# Designing a nanobody against a Williamsoniiplasma RNA-binding protein

The target is an RNA-binding protein from Williamsoniiplasma, or possibly one domain of it.

Target sequence: MSITTNNLRKDLFSKTLIDRHDLIRIVKTKNNEILIDHQQNLSGRGAYIQKNKQAILSLKKTNGLSRSLKTKVDESIYNQLLELFNE

Starting nanobody: EVQLVESGGGLVQPGRSLTLSCAASGFDYLVLKMGWYRQAPGKQRELVAAIFTDRIKYADSVKGRFTISRDNAKNSIYLQMNSLRPEDTALYYCARTTVDPSNKRETYWGQGTQVTVSS

A model of the two together, with the target as the first chain:
């Protein structure tokens, strides 16, 4: 019986390991597109952030995705992430 | 396409406990909300408990008695219902809200599981 799980990912906000089902993945694809990876199944360099509006605002302020994805990231992706929290 | 199947309902006496389960299967997207709703005869469907992005919410009428939880490995959520009362009698529905790659929100519902609290 295996109890090992590969579901933990480092959250860019807390810097702790969190179950990826509680995280949003942002990916830099092979075509250099920066996308929200809605199913966490796209190929490319990924970054994870908790599903929390304040966490995303903090990440936007520091442009933390640019460091994590090792590429220039414009503000449009952060605006897309913030839109997920509009009811 | 996501399918939700509830189980665990039944007939119980006041003061007793039940655990409801909801298993999700099929193709899914970014999940923003998972929760339980209920509908008594002649009444509107109401929220019971939900996990919504960064918080858990309970209806005032169930706070302290009901607990929502989840098991990501089994793609399931649960509702532990303690100290059941006759007014908890209802058809209980599992619901899940997702966002697809076009940023469209979809809410999926199960068929419901009946909870009856009666002497």
């Amino acid at each position: 019986m295996s109890i090992t799980t590969n579901n933990l990912r480092k959250d860019l906000f807390s810097k702790t390991l969190i179950d990826r089902h509680d995280l949003i993945r942002i990916v830099k694809t092979k075509n250099n597109e920066i996308l929200i990876d809605h199913q966490q199944n796209l190929s490319g360099r990924g970054a994870y952030i908790q599903k929390n509006k304040q966490a995303i605002l903090s990440l936007k302020k520091t442009n933390g995705l640019s460091r994590s994805l090792k590429t220039k990231v414009d503000e449009s992706i952060y605006n897309q992430l913030l839109e997920l929290f509009n009811e | 396409e996501v399918q939700l199947v509830e189980s665990g309902g039944g007939l119980v006496q006041p003061g007793r406990s039940l655990t409801l389960s909801c298993a999700a299967s099929g193709f899914d997207y970014l999940v923003l909300k998972m929760g339980w709703y209920r509908q008594a005869p002649g009444k509107q469907r109401e929220l019971v408990a939900a996990i919504f992005t960064d918080r858990i919410k309970y209806a005032d009428s169930v706070k302290g008695r009901f607990t929502i939880s989840r098991d990501n490995a089994k793609n399931s959520i649960y509702l532990q219902m303690n100290s059941l009362r006759p007014e908890d009698t209802a058809l209980y529905y599992c619901a899940r809200t997702t966002v697809d790659p076009s940023n469209k929100r979809e809410t999926y519902w199960g068929q419901g599981t009946q909870v009856t609290v009666s002497s």

The site includes target loop residues His38, Gln39, Lys51 and Asn52, the helical Leu84 and Phe85, and the tail ending at Glu87. The nanobody meets it with three binding loops, CDR1 to CDR3, and part of its framework. Numbering is sequential along each chain and follows no antibody scheme. All structures and binding outcomes here are computed, not measured.

## F27Q and L30V

How do F27Q and L30V look for binding? Poor: predicted binding deteriorates sharply.

In the starting CDR1, Phe27 rests against target Gln39, while Leu30 contacts target His38 and Leu84 and pairs its backbone with that histidine's. Both replacements remove hydrophobic surface, a plausible cost, but the mutant cannot be placed reliably on the target.

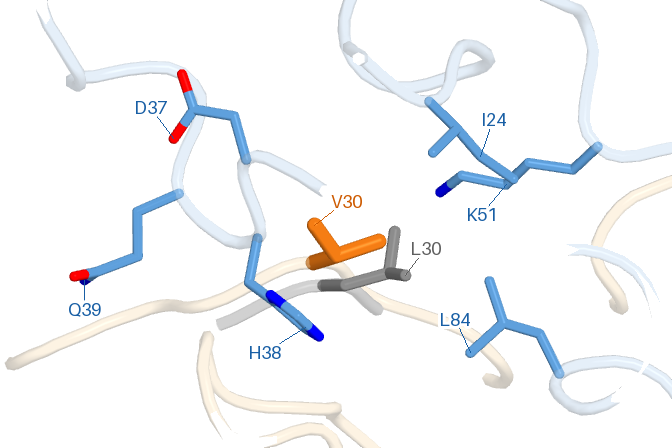
L30V overlaid on the earlier pose near target Ile24, His38 and Leu84, with the old side chain gray, the new one orange and target residues blue. Dashes in these pictures mark polar contacts in a single prediction; some don't hold up in repeat predictions, and the text doesn't count them.

## T53Y

Does T53Y at least match the best design so far, still the starting nanobody? No, its predicted binding falls far short.

Thr53 in CDR2 lies against target Phe85. A tyrosine ring may be too large for that space, though without a dependable pose, crowding is only an inference.

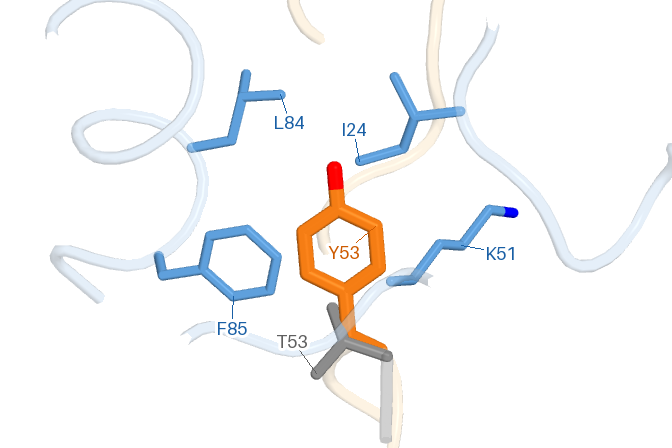
T53Y beside target Ile24, Lys51, Leu84 and Phe85.

## V99A and R105E

Is the V99A and R105E mutant likely to gain or lose affinity? It is predicted to lose a great deal.

In CDR3, Val99 contacts target His38 and Leu84, and Arg105 hydrogen-bonds to the target backbone at Leu84 and Asn86. Alanine offers less surface, and glutamate cannot donate hydrogen bonds as arginine does. Either could matter, and no trustworthy pose emerges.

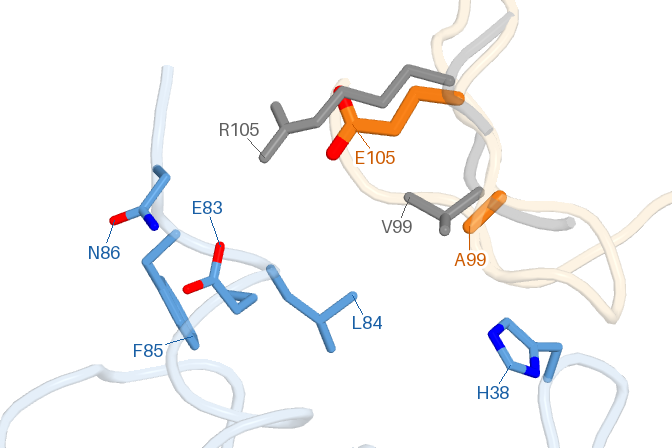
V99A and R105E overlaid on the earlier pose near target His38, Leu84 and Asn86.

## T53F and E106I

Suppose T53F and E106I are introduced: what happens to binding? It is expected to weaken.

Another ring replaces binder Thr53 beside target Phe85, while Glu106 in CDR3 has no steady contact to lose. The pose is again uncertain. The result fits a dislike of rings at binder position 53, but E106I may also contribute.

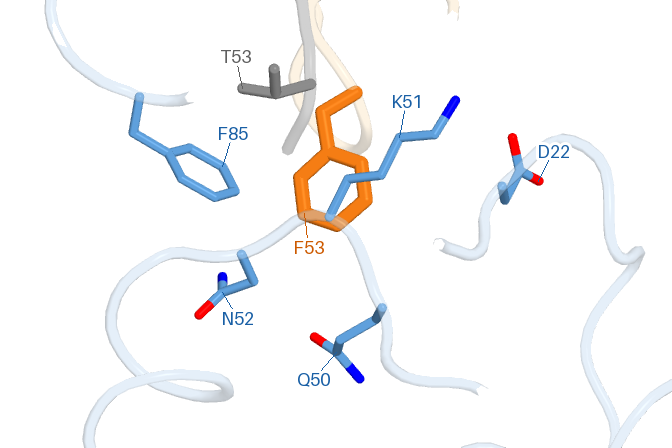
T53F overlaid on the earlier pose near target Lys51, Asn52 and Phe85.

## Y29E and V31D

What do Y29E and V31D do to binding? They greatly weaken it in the prediction.

In CDR1, Tyr29 leans on target Gln39 and Val31 makes a backbone hydrogen bond to target Lys51. Two more acids near binder Asp28 may repel one another or be costly to shield from water. The mutant's own contacts are unresolved.

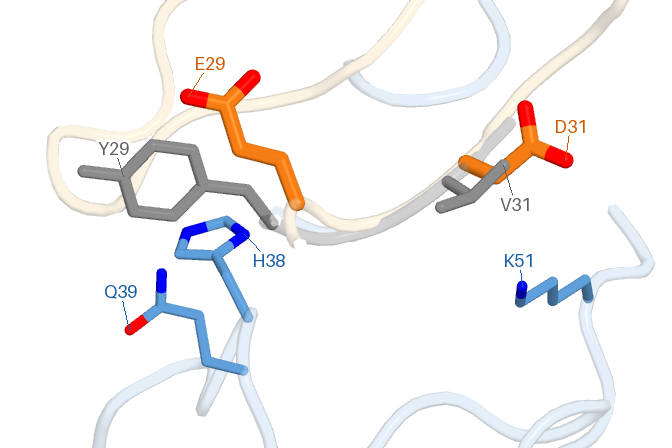
Y29E and V31D with target His38, Gln39 and Lys51.

## D28N and D54L

How does binding look with D28N and D54L? Worse, according to the prediction.

In CDR1, Asn28 settles against target Gln39, which the aspartate only grazes. In CDR2, Leu54 contacts target Asp22 but gives up the aspartate's hydrogen bond to target Asn52. Losing that polar link may outweigh the new packing.

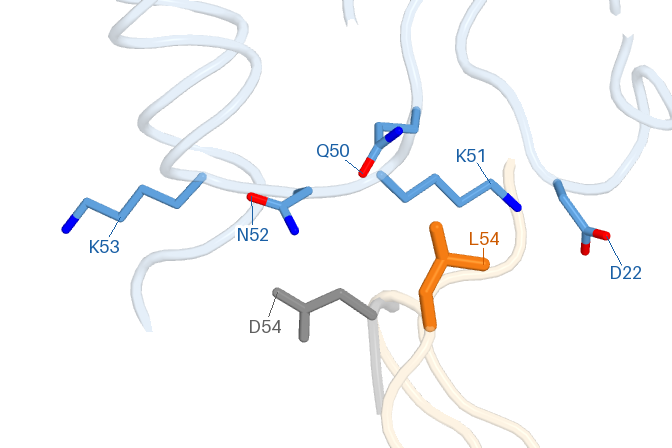
D54L with target Asp22, Lys51 and Asn52.

## D28L and D100G

Does the D28L and D100G mutant clear the bar set by the starting nanobody? Yes, it surpasses it in predicted binding, and both replacements carry forward.

Binder position 28 trades a glancing contact with target Gln39 for one with target His38. In CDR3, Gly100 lacks Asp100's backbone hydrogen bond to that histidine. The nanobody shifts, bringing its Leu30 onto target Ile24 and Ile36 and its Leu32 onto target Leu84. Binder Tyr29 leaves target Gln39, and CDR1 loses two backbone hydrogen bonds. The extra hydrophobic contact, or the removal of two negative charges, may more than compensate.

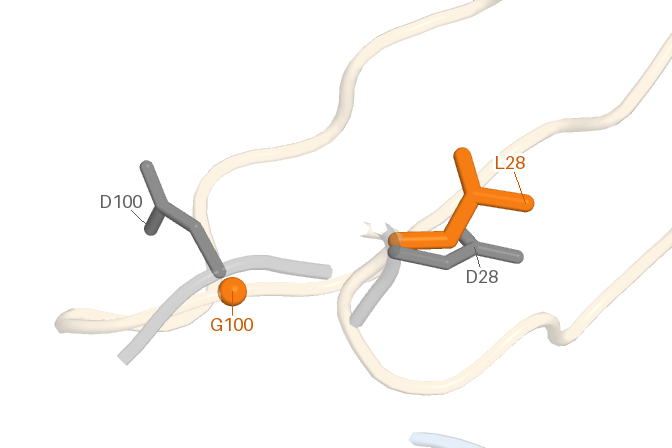
D28L and D100G, with the earlier binder overlaid on the mutant's pose and no target residue near enough to draw.

## Y29G and R55Q

If Y29G and R55Q are added, what happens to binding? It is predicted to improve, making this the best design so far.

Binder Tyr29, now against target His38, becomes a glycine that scarcely reaches the target. In CDR2, Gln55 gives up Arg55's salt bridge to target Glu87. The pose moves again: binder Leu28 meets target Gln39, and binder Leu30 and Val31 recover their backbone bonds to target His38 and Lys51. Meanwhile, binder Leu30 leaves target Ile36, and binder Thr53 leaves target Leu84. Flexible glycine may help CDR1 settle, but neither replacement is tested alone.

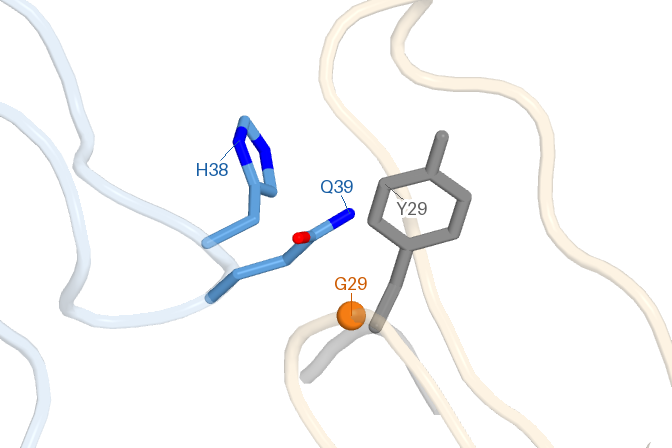
Y29G near target His38 and Gln39, with the earlier binder overlaid on the mutant's pose.

## L30Y

What does L30Y do to binding? It severely weakens predicted binding.

Binder Leu30 nestles among target Ile24, His38 and Leu84 and shares a backbone bond with the histidine. Tyrosine leaves no reliable pose, suggesting that its long, rigid, polar-tipped side chain fits this largely hydrophobic patch poorly.

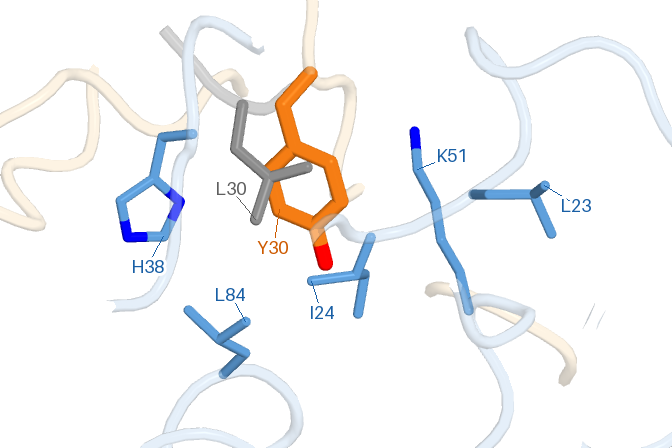
L30Y among target Ile24, His38, Lys51 and Leu84.

## D54R

How does D54R look for binding? Very unfavorable: computed binding drops steeply.

Binder Asp54 lies against target Lys51 and Asn52, bonding backbone to backbone with the first and hydrogen-bonding to the second. Arginine merely brushes target Ile18 and Gln50. Binder Leu28 and Phe52 also lose their packing, although binder Val99 reaches target Leu84. A long cation probably suits this spot beside a lysine less well than a short hydrogen-bond acceptor does.

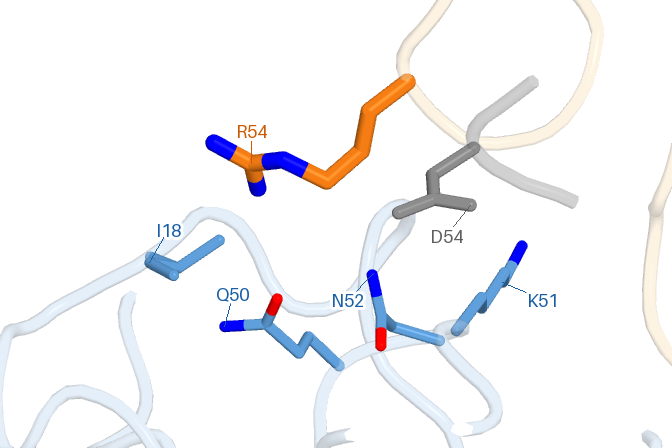
D54R with target Ile18, Gln50, Lys51 and Asn52.

## G29N

Is G29N at least as good as the best design so far? Yes, it is predicted to bind better, and it carries forward.

Where binder Gly29 only skims the surface, Asn29 hydrogen-bonds to target Gln39. Pro101 in CDR3 also comes against target His38. Amides can both donate and accept hydrogen bonds, so the asparagine and glutamine pairing plausibly explains this single replacement's gain.

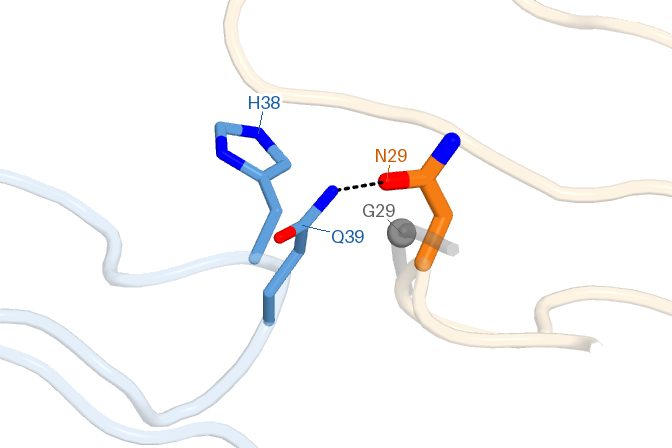
G29N beside target His38 and Gln39.

## F52T and R105K

Should affinity rise or fall with F52T and R105K? It is predicted to fall a long way.

Phe52 in CDR2 covers target Phe85 and Glu87, whereas threonine makes no lasting contact. Binder Arg105 bonds to the target backbone at Glu83, Leu84 and Asn86, and lysine keeps only the last two. Binder Leu32 and Asp54 also part from target Leu84 and Lys51, respectively. Losing either the ring or arginine's broad donor group could be responsible.

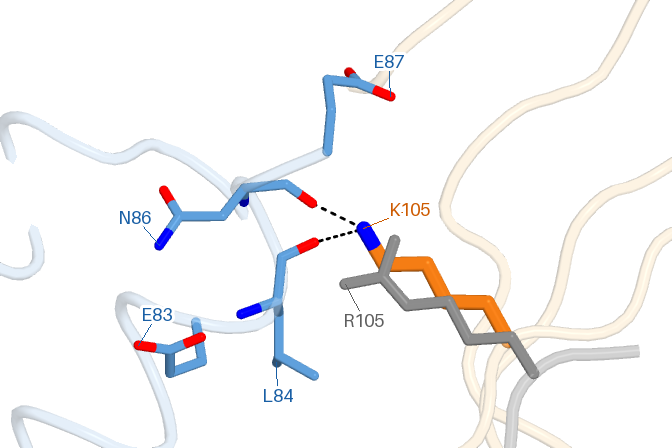
R105K with target Glu83, Leu84, Asn86 and Glu87.

## N29Y and R105K

Suppose N29Y accompanies R105K: how does binding respond? It is expected to weaken greatly.

Binder Tyr29 exchanges the hydrogen bond to target Gln39 for bonds to target Arg20 and Lys51, and spreads over target Arg20, His21, Gln39 and Gln40. Binder Lys105 again misses target Glu83. In CDR2, Phe52 leaves target Phe85 and Asp54 leaves target Lys51. The new contacts may come at the expense of more useful ones, though the two replacements cannot be judged separately.

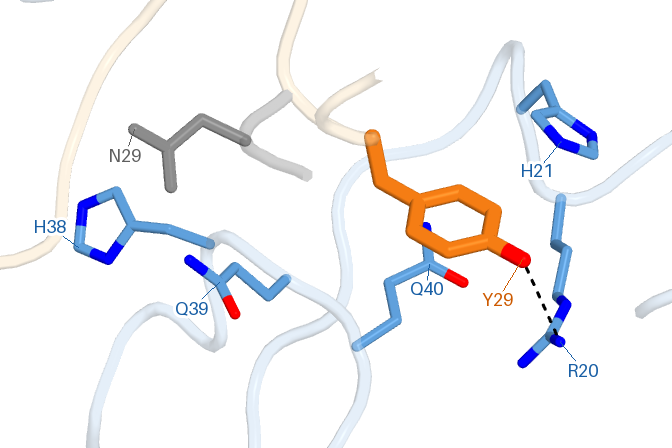
N29Y near target Arg20, His21 and Gln39, with the earlier binder overlaid on the mutant's pose.

## V31M and P101E

What effect do V31M and P101E have? Modelled binding becomes much weaker.

Binder Met31 loses valine's backbone bond to target Lys51, and binder Glu101 hardly meets target His38, where proline sits closely. The pose shifts, separating binder Leu30 from target Leu84 and binder Asp54 from target Lys51. Valine and proline both restrict backbone motion, so they may help hold their loops in shape.

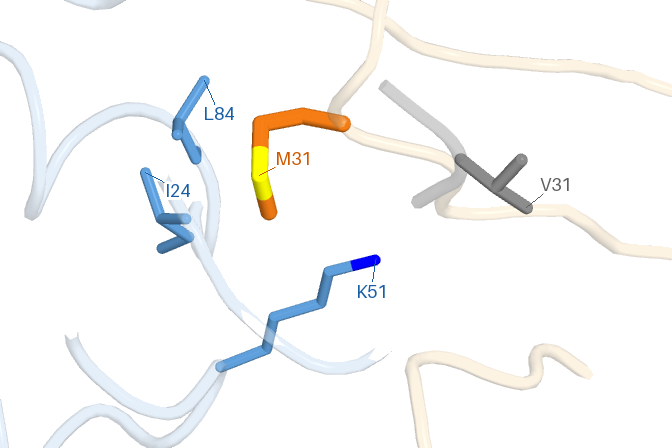
V31M with target Ile24, Lys51 and Leu84.

## L28Y and F52M

What is the outlook for L28Y with F52M? Poor, with a large predicted loss of binding.

Binder Tyr28 keeps leucine's contact with target Gln39 and adds target His21 and Gln40. Binder Met52, however, holds neither target Phe85 nor Glu87, and binder Leu32 and Asp54 lose target Leu84 and Lys51. Methionine is hydrophobic too, so phenylalanine's flat shape may matter, although L28Y could share the blame.

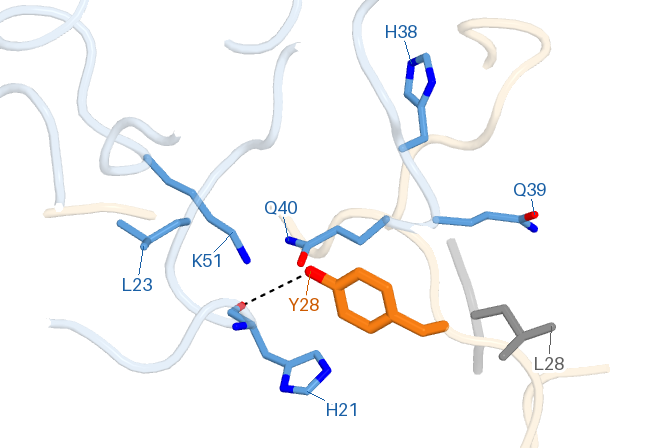
L28Y with target His21, Gln39 and Gln40.

## F52E and R105Y

Can the F52E and R105Y mutant match the best design so far? No, it falls far below it in predicted binding.

Binder Glu52 loses the ring's contacts with target Phe85 and Glu87, and the latter may repel it. Binder Tyr105 bonds to the target backbone at Glu83 and Leu84 and touches target Glu87, but misses target Asn86. The pose changes, and CDR1 loses packing at Leu28, Leu30 and Leu32, despite a new contact with target Lys51.

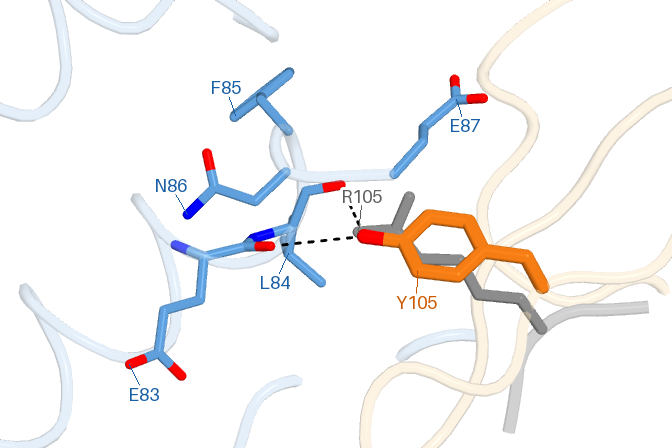
R105Y beside target Glu83, Leu84, Asn86 and Glu87.

## N29T and V99N

Are N29T and V99N likely to raise or lower affinity? They are predicted to lower it.

Binder Thr29 keeps the hydrogen bond to target Gln39. Binder Asn99 replaces valine's packing against target His38 with hydrogen bonds and also touches target Leu84. These local contacts do not explain the decline. The cause may lie elsewhere: binder Leu28 leaves target Gln39, binder Leu30 leaves target Ile24, and binder Asp54 loses its backbone bond to target Lys51.

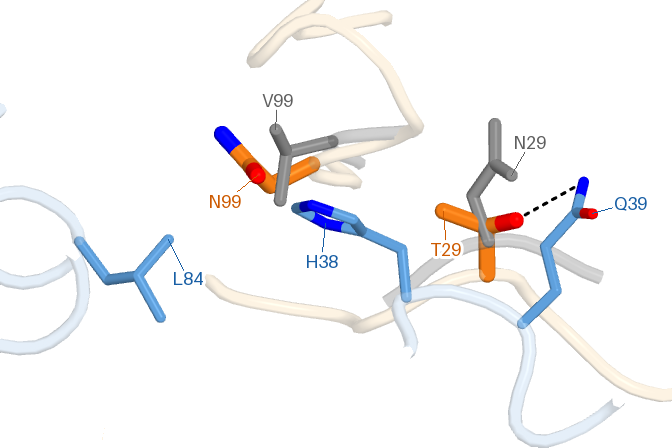
N29T and V99N with target His38, Gln39 and Leu84.

## What this target wants from a binder

The best design overall differs from the start by D28L, Y29N (by way of glycine), R55Q and D100G. It is predicted to bind far better, with a confidently modelled interface.

Final sequence: EVQLVESGGGLVQPGRSLTLSCAASGFLNLVLKMGWYRQAPGKQRELVAAIFTDQIKYADSVKGRFTISRDNAKNSIYLQMNSLRPEDTALYYCARTTVGPSNKRETYWGQGTQVTVSS

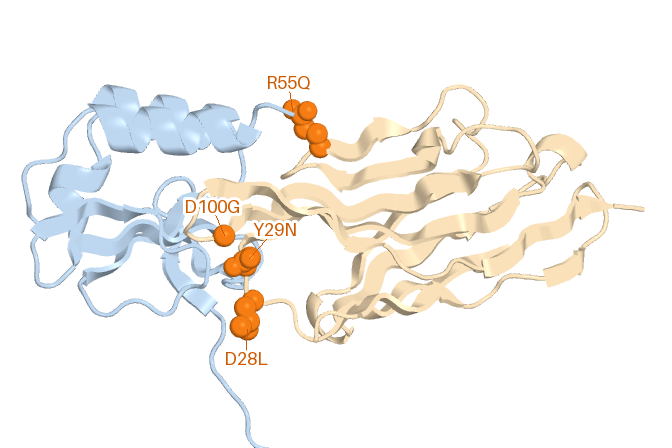
The whole final complex, with the target pale blue, the binder pale orange and side chains that differ from the start as orange spheres.

In CDR1, the predictions favor leucine at position 30 against target Ile24, His38 and Leu84, and a small amide at position 29 for target Gln39. Single replacements support both choices. Around them, binder Leu28 and Leu32 supply packing, and binder Val31 makes a backbone bond to target Lys51.

In CDR2, they favor a compact threonine at 53, against target Lys51 and Phe85, and a short acceptor, aspartate, at 54 for target Asn52. Paired replacements point less firmly to phenylalanine at binder position 52 for target Phe85 and Glu87, and to arginine at CDR3 position 105 for the backbone near the target's end.

Binder Val99 and Pro101 rest on target His38, to which binder Gly100 makes a backbone bond in the final pose. Salt bridges join binder Lys33 to target Glu87 and binder Arg70 to target Asp22, though their value is untested.

The predictions argue against tyrosine at binder positions 30 or 53 and arginine at 54, and more tentatively against added acids or bulky rings in CDR1. They favor keeping hydrophobic packing and the backbone bonds to target His38 and Lys51 together, since extra contacts in one loop often come with losses in another.